The starting design is a nanobody set against a helical face of a LysR family transcriptional regulator from Paenibacillus, possibly a single domain of that protein. All structures and effects described here come from computation, and none has been measured in an experiment.

Target sequence: MGDIRFGMNKAQIELIVRISEEGSFSKAGGKLNMTQPAVSRAVAAIETELNTVLILRNRKNKLVFTELGELILISFRNILSEFTKIEEFVAAKR

Starting nanobody sequence: QVQLVETGGGLVQPGGSLRLSCTASGFTISKYFMTWYRQAPGKQRELVAVITSKRGLTNYTDSVRGRFTISRDNTKNMVYLQMNSLKPEDTAVYYCNVNRGSSWGQGTQVTVSS

Co-folded model of the target and the binder:
């Protein structure tokens, strides 16, 4: 049985989560100091890494997460929460 | 009219259980993923659980995993959240939602205190 490994980083996870919060590539890009085309390319790279589609555009340029995207989004939020805990432990310094 | 009505909230002691229900009207839930959110006073609304439309796959925020179970009954057009081993930090107004839509019901208050 082969391993499934993802070469993803925190910034990529943050991008997907921010898109879900803002509802558009443009707004998420603004918050992350990225152009909308740069956001779109980064999303495509993440979807290639995961070998699945996470986000669809509808006819009115409204972003819709796929059902698998919704499952993964929750895991991404959980991962970001763990990063926050680590940062808080470090800041507390005993 | 699209409506989501949450019921089943209440006051319980820590360690207790509640079962929340979400009744949908104006559409059929069978084609849509359904979610539960919660909002504590002074905090942003946070996602709690999701269940997909076809295979009923679920996922949960880590703080409730193993304690909460989302389920759906498409024939009754309802979604449920079984909440076990409740803790004071679970105190919030709970909302269900469809496809991450912008339409919200009034929610149902869950209060966990000794």

Residues are numbered sequentially along each chain, not by an antibody scheme. The binder's CDR1 and CDR2 meet the target's acidic Glu67 and Glu70, and Arg100 of CDR3 forms a salt bridge with Glu70. Next to these acids, the target's Leu71 and Ile74 offer a hydrophobic patch, covered by the binder's Leu47, Val50, Thr52, Leu57 and Asn59. Farther along, framework residues Tyr60, Thr61 and Asp62 hydrogen bond to the target's Asn78.

Each trial edits the template, meaning the best design so far, and is compared with it.

## Trial 1: V50F, T58M, R100H

With V50F, T58M and R100H, predicted binding is much weaker. In the template, Val50 rests on the target's Ile74 and Thr58 grazes Leu71, while Arg100 pairs with Glu70 and hydrogen bonds to the backbone of Ser20. Histidine is shorter than arginine and mostly uncharged, so it probably cannot keep that salt bridge. The variant cannot be placed reliably on the target, which leaves its new contacts unknown.

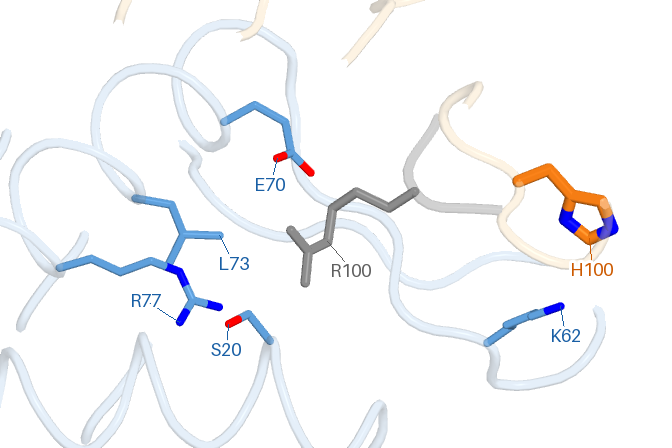
R100H is overlaid on the template's pose near target Ser20, Glu70 and Arg77, with the old side chain gray, the new one orange and target residues blue. Each close-up shows one of several predicted models, with close polar atoms joined by dashes; some don't hold up in repeat predictions, and the text doesn't count them.

## Trial 2: V50N, N59Y

The pair V50N and N59Y is predicted to bind far worse, and no dependable pose emerges. The binder's Asn59 hydrogen bonds to the target's Ser75 and the backbone of Leu71, an arrangement that a long tyrosine is unlikely to reproduce. Asn50, meanwhile, would put a polar amide against the hydrocarbon of Ile74.

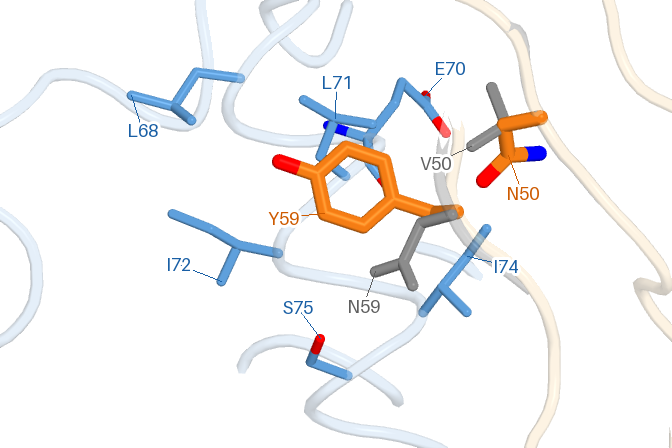
N59Y and V50N are overlaid on the template's pose beside target Leu71, Ile74 and Ser75.

## Trial 3: Y32F, F33Y, S53D

Computed binding goes down sharply with Y32F, F33Y and S53D. The binder's Tyr32 only brushes the target's Glu67, Phe33 lies against Glu67 and Glu70, and Ser53 hydrogen bonds to Glu67. Aspartate at 53 would set one negative charge beside another. Repulsion is a plausible cause, though the modelled complex is too uncertain to confirm it.

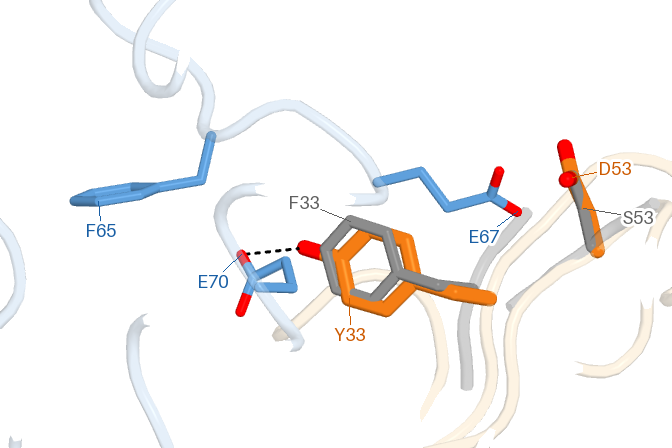
F33Y and S53D are shown with target Phe65, Glu67 and Glu70.

## Trial 4: F33L, R100Y

Together, F33L and R100Y are predicted to destabilize the complex severely. Both original side chains lie against the target's Glu70. Leucine gives up the flat ring at 33, and tyrosine removes the positive charge at 100, so this glutamate may lose both cover and its ionic partner. There is no trustworthy pose in which to check.

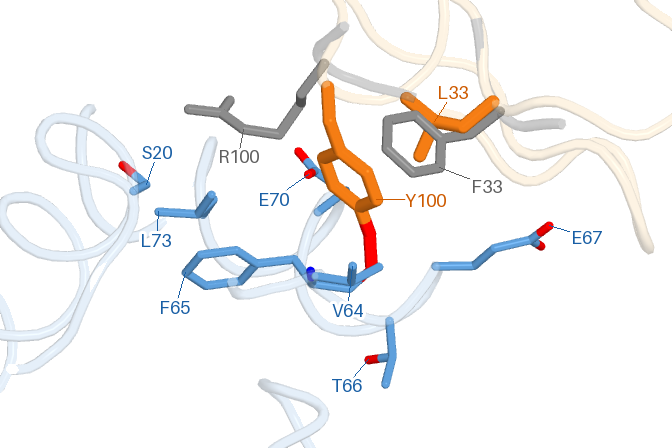
R100Y and F33L appear with target Ser20, Glu67 and Glu70.

## Trial 5: F33Y, T52S, L57S

The variant carrying F33Y, T52S and L57S is predicted to bind much worse, with no settled position on the target. The binder's Thr52 and Leu57 both press on the target's Leu71, and serines would strip away carbon that shields it from water. The hydroxyl added at 33, near the glutamates, may contribute too.

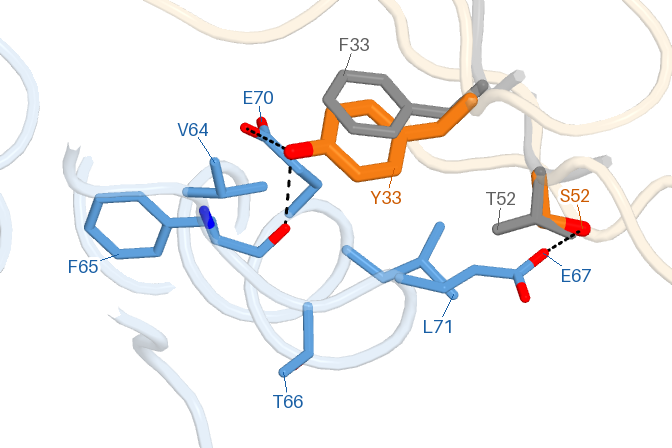
F33Y and T52S are drawn beside target Glu67, Glu70 and Leu71.

## Trial 6: T52I, S53N

Predicted binding is far weaker after T52I and S53N. The binder's Thr52 sits between the target's charged Glu67 and nonpolar Leu71, a boundary that suits a small side chain with both a hydroxyl and a methyl. Isoleucine is larger and wholly nonpolar, and asparagine could disturb the hydrogen bonding of Ser53 to Glu67. The variant's placement remains unresolved.

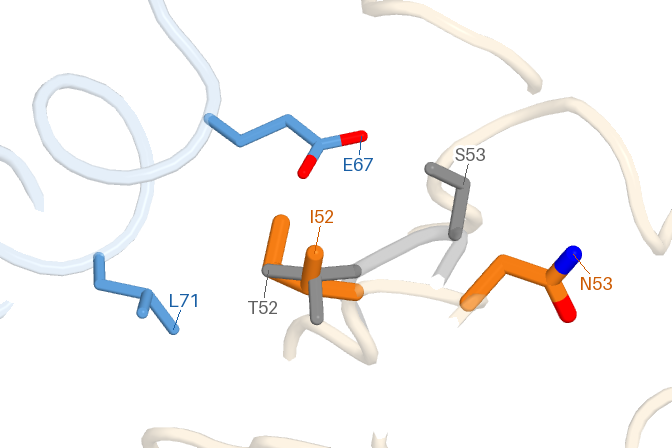
T52I and S53N are shown next to target Glu67 and Leu71.

## Trial 7: F33L, N59D

With F33L and N59D, computed binding drops steeply and no credible pose is found. Aspartate has nearly the shape of Asn59 but lacks its amide hydrogens, so it cannot donate a hydrogen bond to the backbone carbonyl of the target's Leu71. Since the ring of Phe33 is also taken from Glu67 and Glu70, either edit could be responsible.

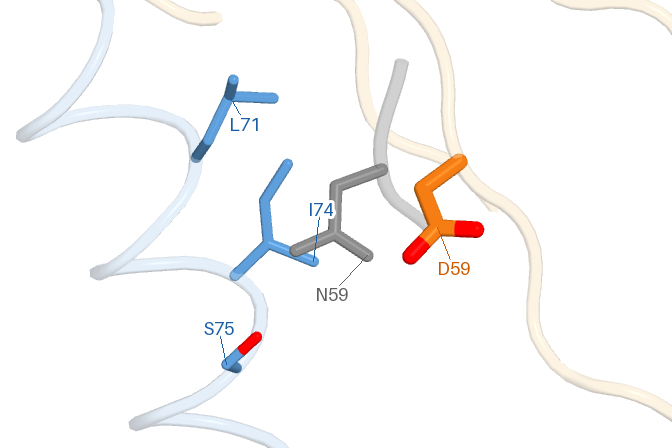
N59D is drawn with target Leu71, Ile74 and Ser75.

## Trial 8: Y32R, T52I, L57I

The edits Y32R, T52I and L57I are predicted to destabilize the complex greatly. An arginine near the target's Glu67 looks attractive, but the tyrosine it replaces hardly reaches that residue. The isoleucines change the shape of both Thr52 and Leu57 where they meet Leu71. Fit may matter more here than hydrophobicity, although the pose is too doubtful to tell.

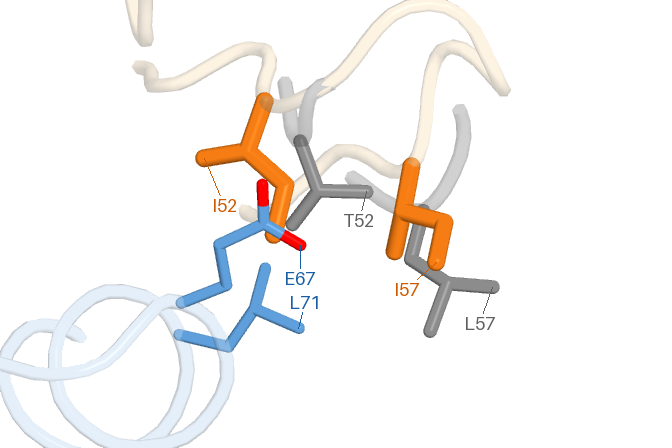
T52I and L57I appear beside target Glu67 and Leu71.

## Trial 9: F33Q, V50W

Combining F33Q with V50W makes predicted binding much weaker and leaves the binding mode undefined. Tryptophan probably overfills the space where Val50 meets the target's Ile74. Glutamine, in turn, replaces the rigid ring lying on Glu67 and Glu70 with a flexible chain.

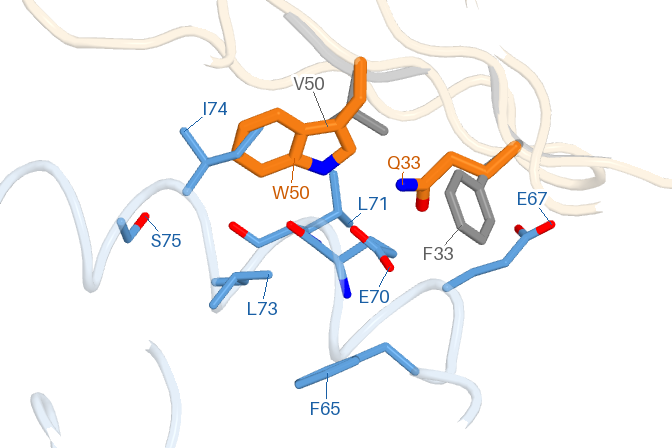
F33Q and V50W are overlaid on the template's pose near target Glu67, Glu70, Leu71 and Ile74.

## Trial 10: F33R, T58A, N59T

With F33R, T58A and N59T, the design is predicted to bind far worse, and it has no reliable pose. Arg33 would complement the target's glutamates in charge, but any such benefit fails to carry the combination. Threonine may be too short to make the hydrogen bonds of Asn59 to Leu71 and Ser75. Thr58 has little contact to lose.

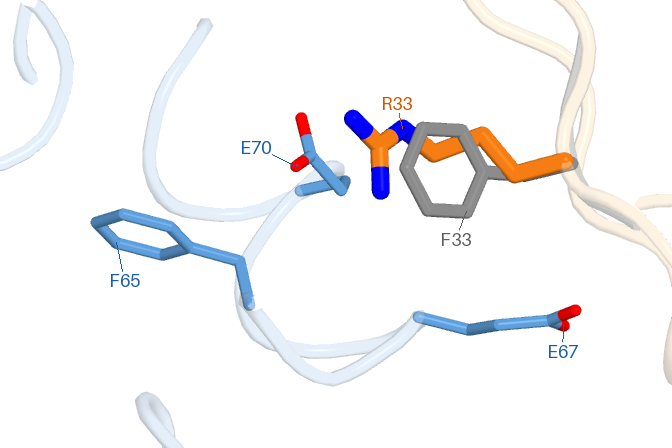
F33R is overlaid on the template's pose by target Phe65, Glu67 and Glu70.

## Trial 11: V50L, T58S

With V50L and T58S, predicted binding is much stronger. Where Val50 packs only against the target's Ile74, Leu50 also reaches Glu70 and Leu71. Ser58 skims Leu71 just as threonine does. The contacts suggest that leucine's extra carbon fills spare room without the bulk of a ring, although the two edits are not tested apart. Both are carried forward in the new template.

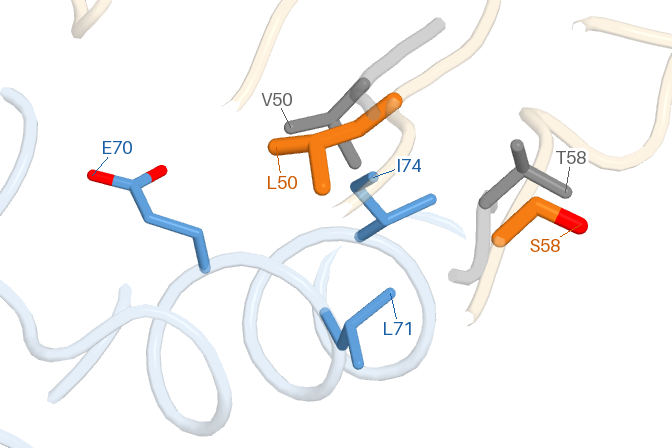
V50L and T58S are shown with target Glu70, Leu71 and Ile74.

## Trial 12: T52H, S53T, R100P

Adding T52H, S53T and R100P sends computed binding far down, and the complex is no longer modelled with confidence. Proline cannot replace the salt bridge from Arg100 to the target's Glu70, and it constrains the CDR3 backbone. Histidine and threonine both add bulk where Thr52 and Ser53 meet Glu67, which may cause crowding.

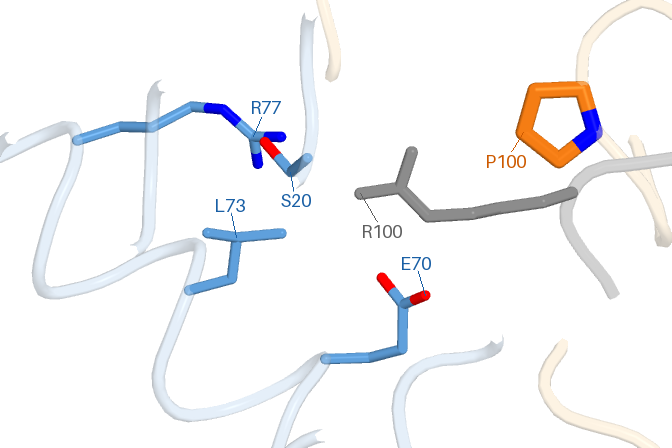
R100P is overlaid on the template's pose near target Ser20, Glu70 and Arg77.

## Trial 13: F33W, L50Y, T52I

The set F33W, L50Y and T52I is predicted to destabilize the complex heavily. The three original residues together cover the target's Glu67, Glu70, Leu71 and Ile74, and each replacement is larger. Overpacking is a reasonable inference, though no firm pose shows it. Like phenylalanine and tryptophan before it, tyrosine at 50 belongs to a variant that fares poorly.

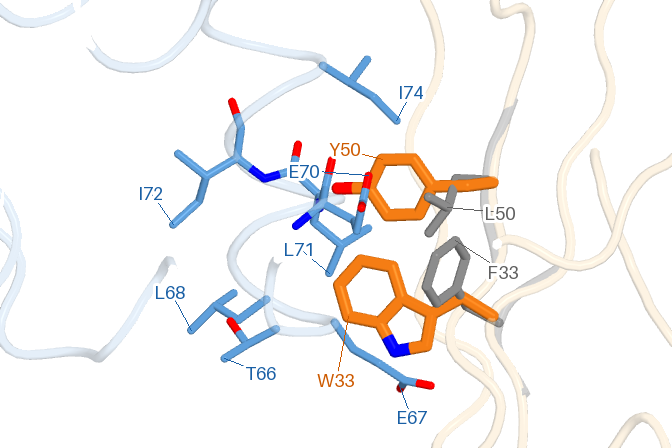
F33W and L50Y are overlaid on the template's pose beside target Glu67, Glu70, Leu71 and Ile74.

## Trial 14: S58G, R100P

Predicted binding is far weaker with S58G and R100P. The binder shifts to a different pose, in which Pro100 lies against the target's Ser20, Leu63 and Phe65 and the salt bridge to Glu70 is gone. Gly58 loses the faint contact that serine has with Leu71. The shift suggests that Arg100 helps orient the binder, though a more flexible backbone at 58 could also play a part.

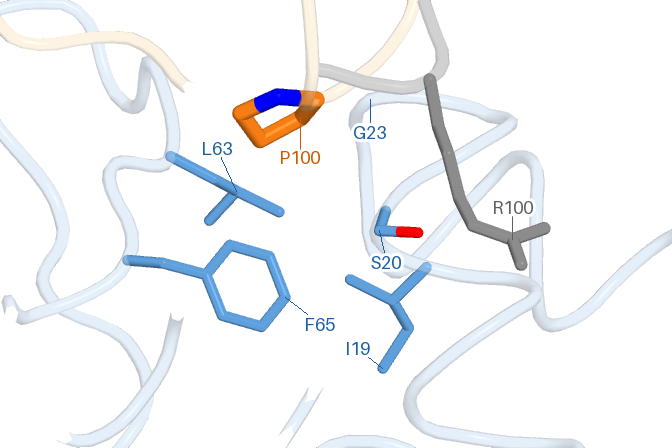
R100P is shown near target Ser20, Leu63 and Phe65, with the template laid onto the variant's pose.

## Trial 15: F33H, S53W

The variant with F33H and S53W is predicted to bind better. His33 still packs against the target's Glu67, but loses the backbone hydrogen bond to it and the packing on Glu70. Trp53 gives up serine's hydrogen bonds and only grazes Glu67.

The gain seems to arise nearby, where the binder's Thr52 now hydrogen bonds to Glu67 and Arg55 adds a backbone hydrogen bond and a salt bridge to it. These apparently outweigh the losses, which include the packing of Leu50 on Leu71 and of Arg100 on Glu70. Both edits enter the template.

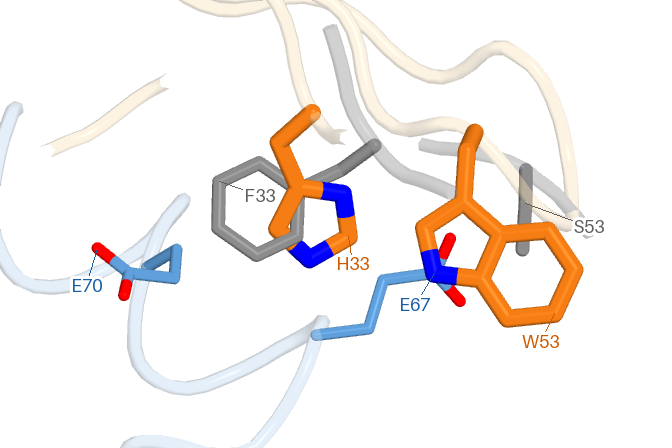
F33H and S53W are drawn with target Glu67 and Glu70.

## Trial 16: R55H, N99H, G101R

Computed binding goes up with R55H, N99H and G101R. His55 trades arginine's salt bridge to the target's Glu67 for a hydrogen bond, while retaining the backbone bond and the packing. His99 keeps asparagine's hydrogen bond to Glu70 and also packs against it. Arg101, like the glycine it replaces, makes no lasting contact, and His33 draws back from Glu67.

Histidine may suit these glutamates because it can both donate a hydrogen bond and lie against the side chain, but no edit is isolated. All three are kept in the template.

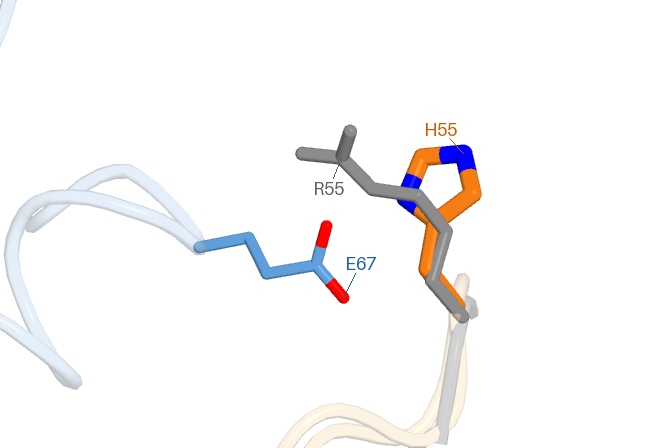
R55H is shown beside target Glu67.

## Trial 17: H33Q, S58G

With H33Q and S58G, the design is predicted to bind much worse. His33 lightly touches the target's Glu67 and Glu70, whereas Gln33 brushes only Glu70. Position 58 grazes Leu71 before and after. Such small contact changes do not explain so large a loss, which may instead reflect looser binder loops.

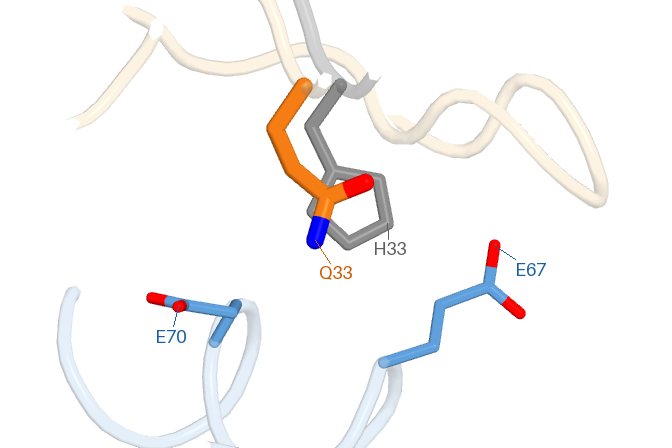
H33Q appears with target Glu67 and Glu70.

## Trial 18: L57F, N59I

The edits L57F and N59I are predicted to destabilize the complex markedly, leaving no convincing pose. Isoleucine could still pack on the target's Ile74, but its side chain cannot make the hydrogen bonds of Asn59 to Ser75 and the Leu71 backbone. Phenylalanine may also fit Leu71 less well than Leu57 does.

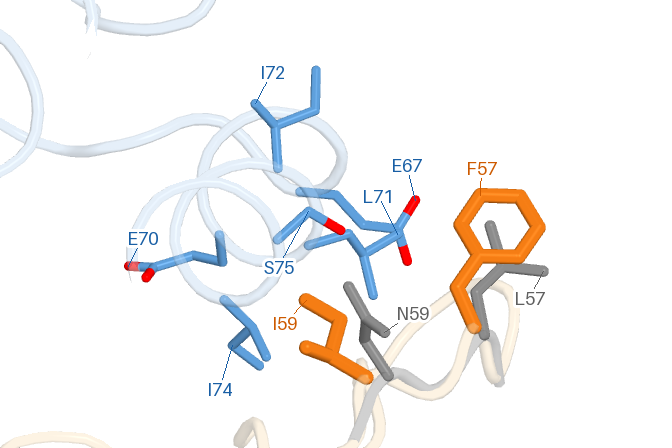
N59I and L57F are overlaid on the template's pose near target Leu71, Ile74 and Ser75.

## The final design and what the target favors

The best design is that of trial 16, carrying F33H, V50L, S53W, R55H, T58S, N99H and G101R. Its interface is modelled with confidence, and its predicted binding is much stronger than that of the starting design.

Final nanobody sequence: QVQLVETGGGLVQPGGSLRLSCTASGFTISKYHMTWYRQAPGKQRELVALITWKHGLSNYTDSVRGRFTISRDNTKNMVYLQMNSLKPEDTAVYYCNVHRRSSWGQGTQVTVSS

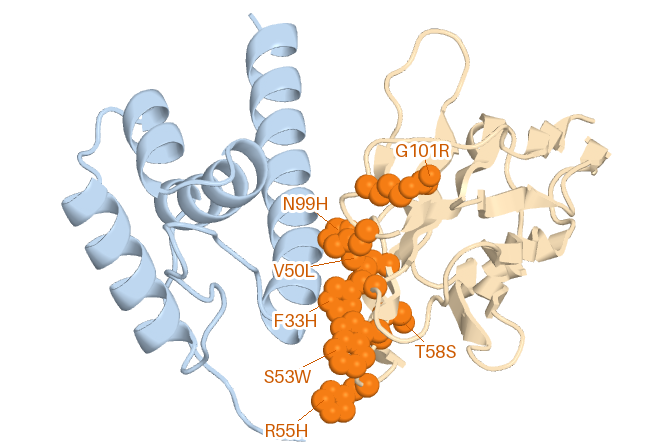
The whole final complex shows the target in pale blue, the binder in pale orange and the side chains that differ from the start as orange spheres.

The predictions favor hydrogen bond donors and positive charge around the target's glutamates. The binder's Thr52 and His55 serve Glu67, while His99 and Arg100 serve Glu70. Over the target's Leu71 and Ile74, they favor medium-sized aliphatic side chains, namely Leu47, Leu50 and Leu57. The amide of Asn59 bridges the target's Ser75 and Leu71 backbone, and the framework's Tyr60 backbone and Asp62 hold Asn78, although Asp62 lies close to the like-charged Glu82.

The predictions disfavor aromatic or polar residues at 50, an acid at 53 beside Glu67, and glycine at 58. Every variant that replaces Thr52, Leu57, Asn59 or Arg100 is also predicted to bind far worse. Because edits always come in groups, these cautions are inferences about single positions. The best-supported course is to preserve those four residues and refine the packing and hydrogen bonding around them.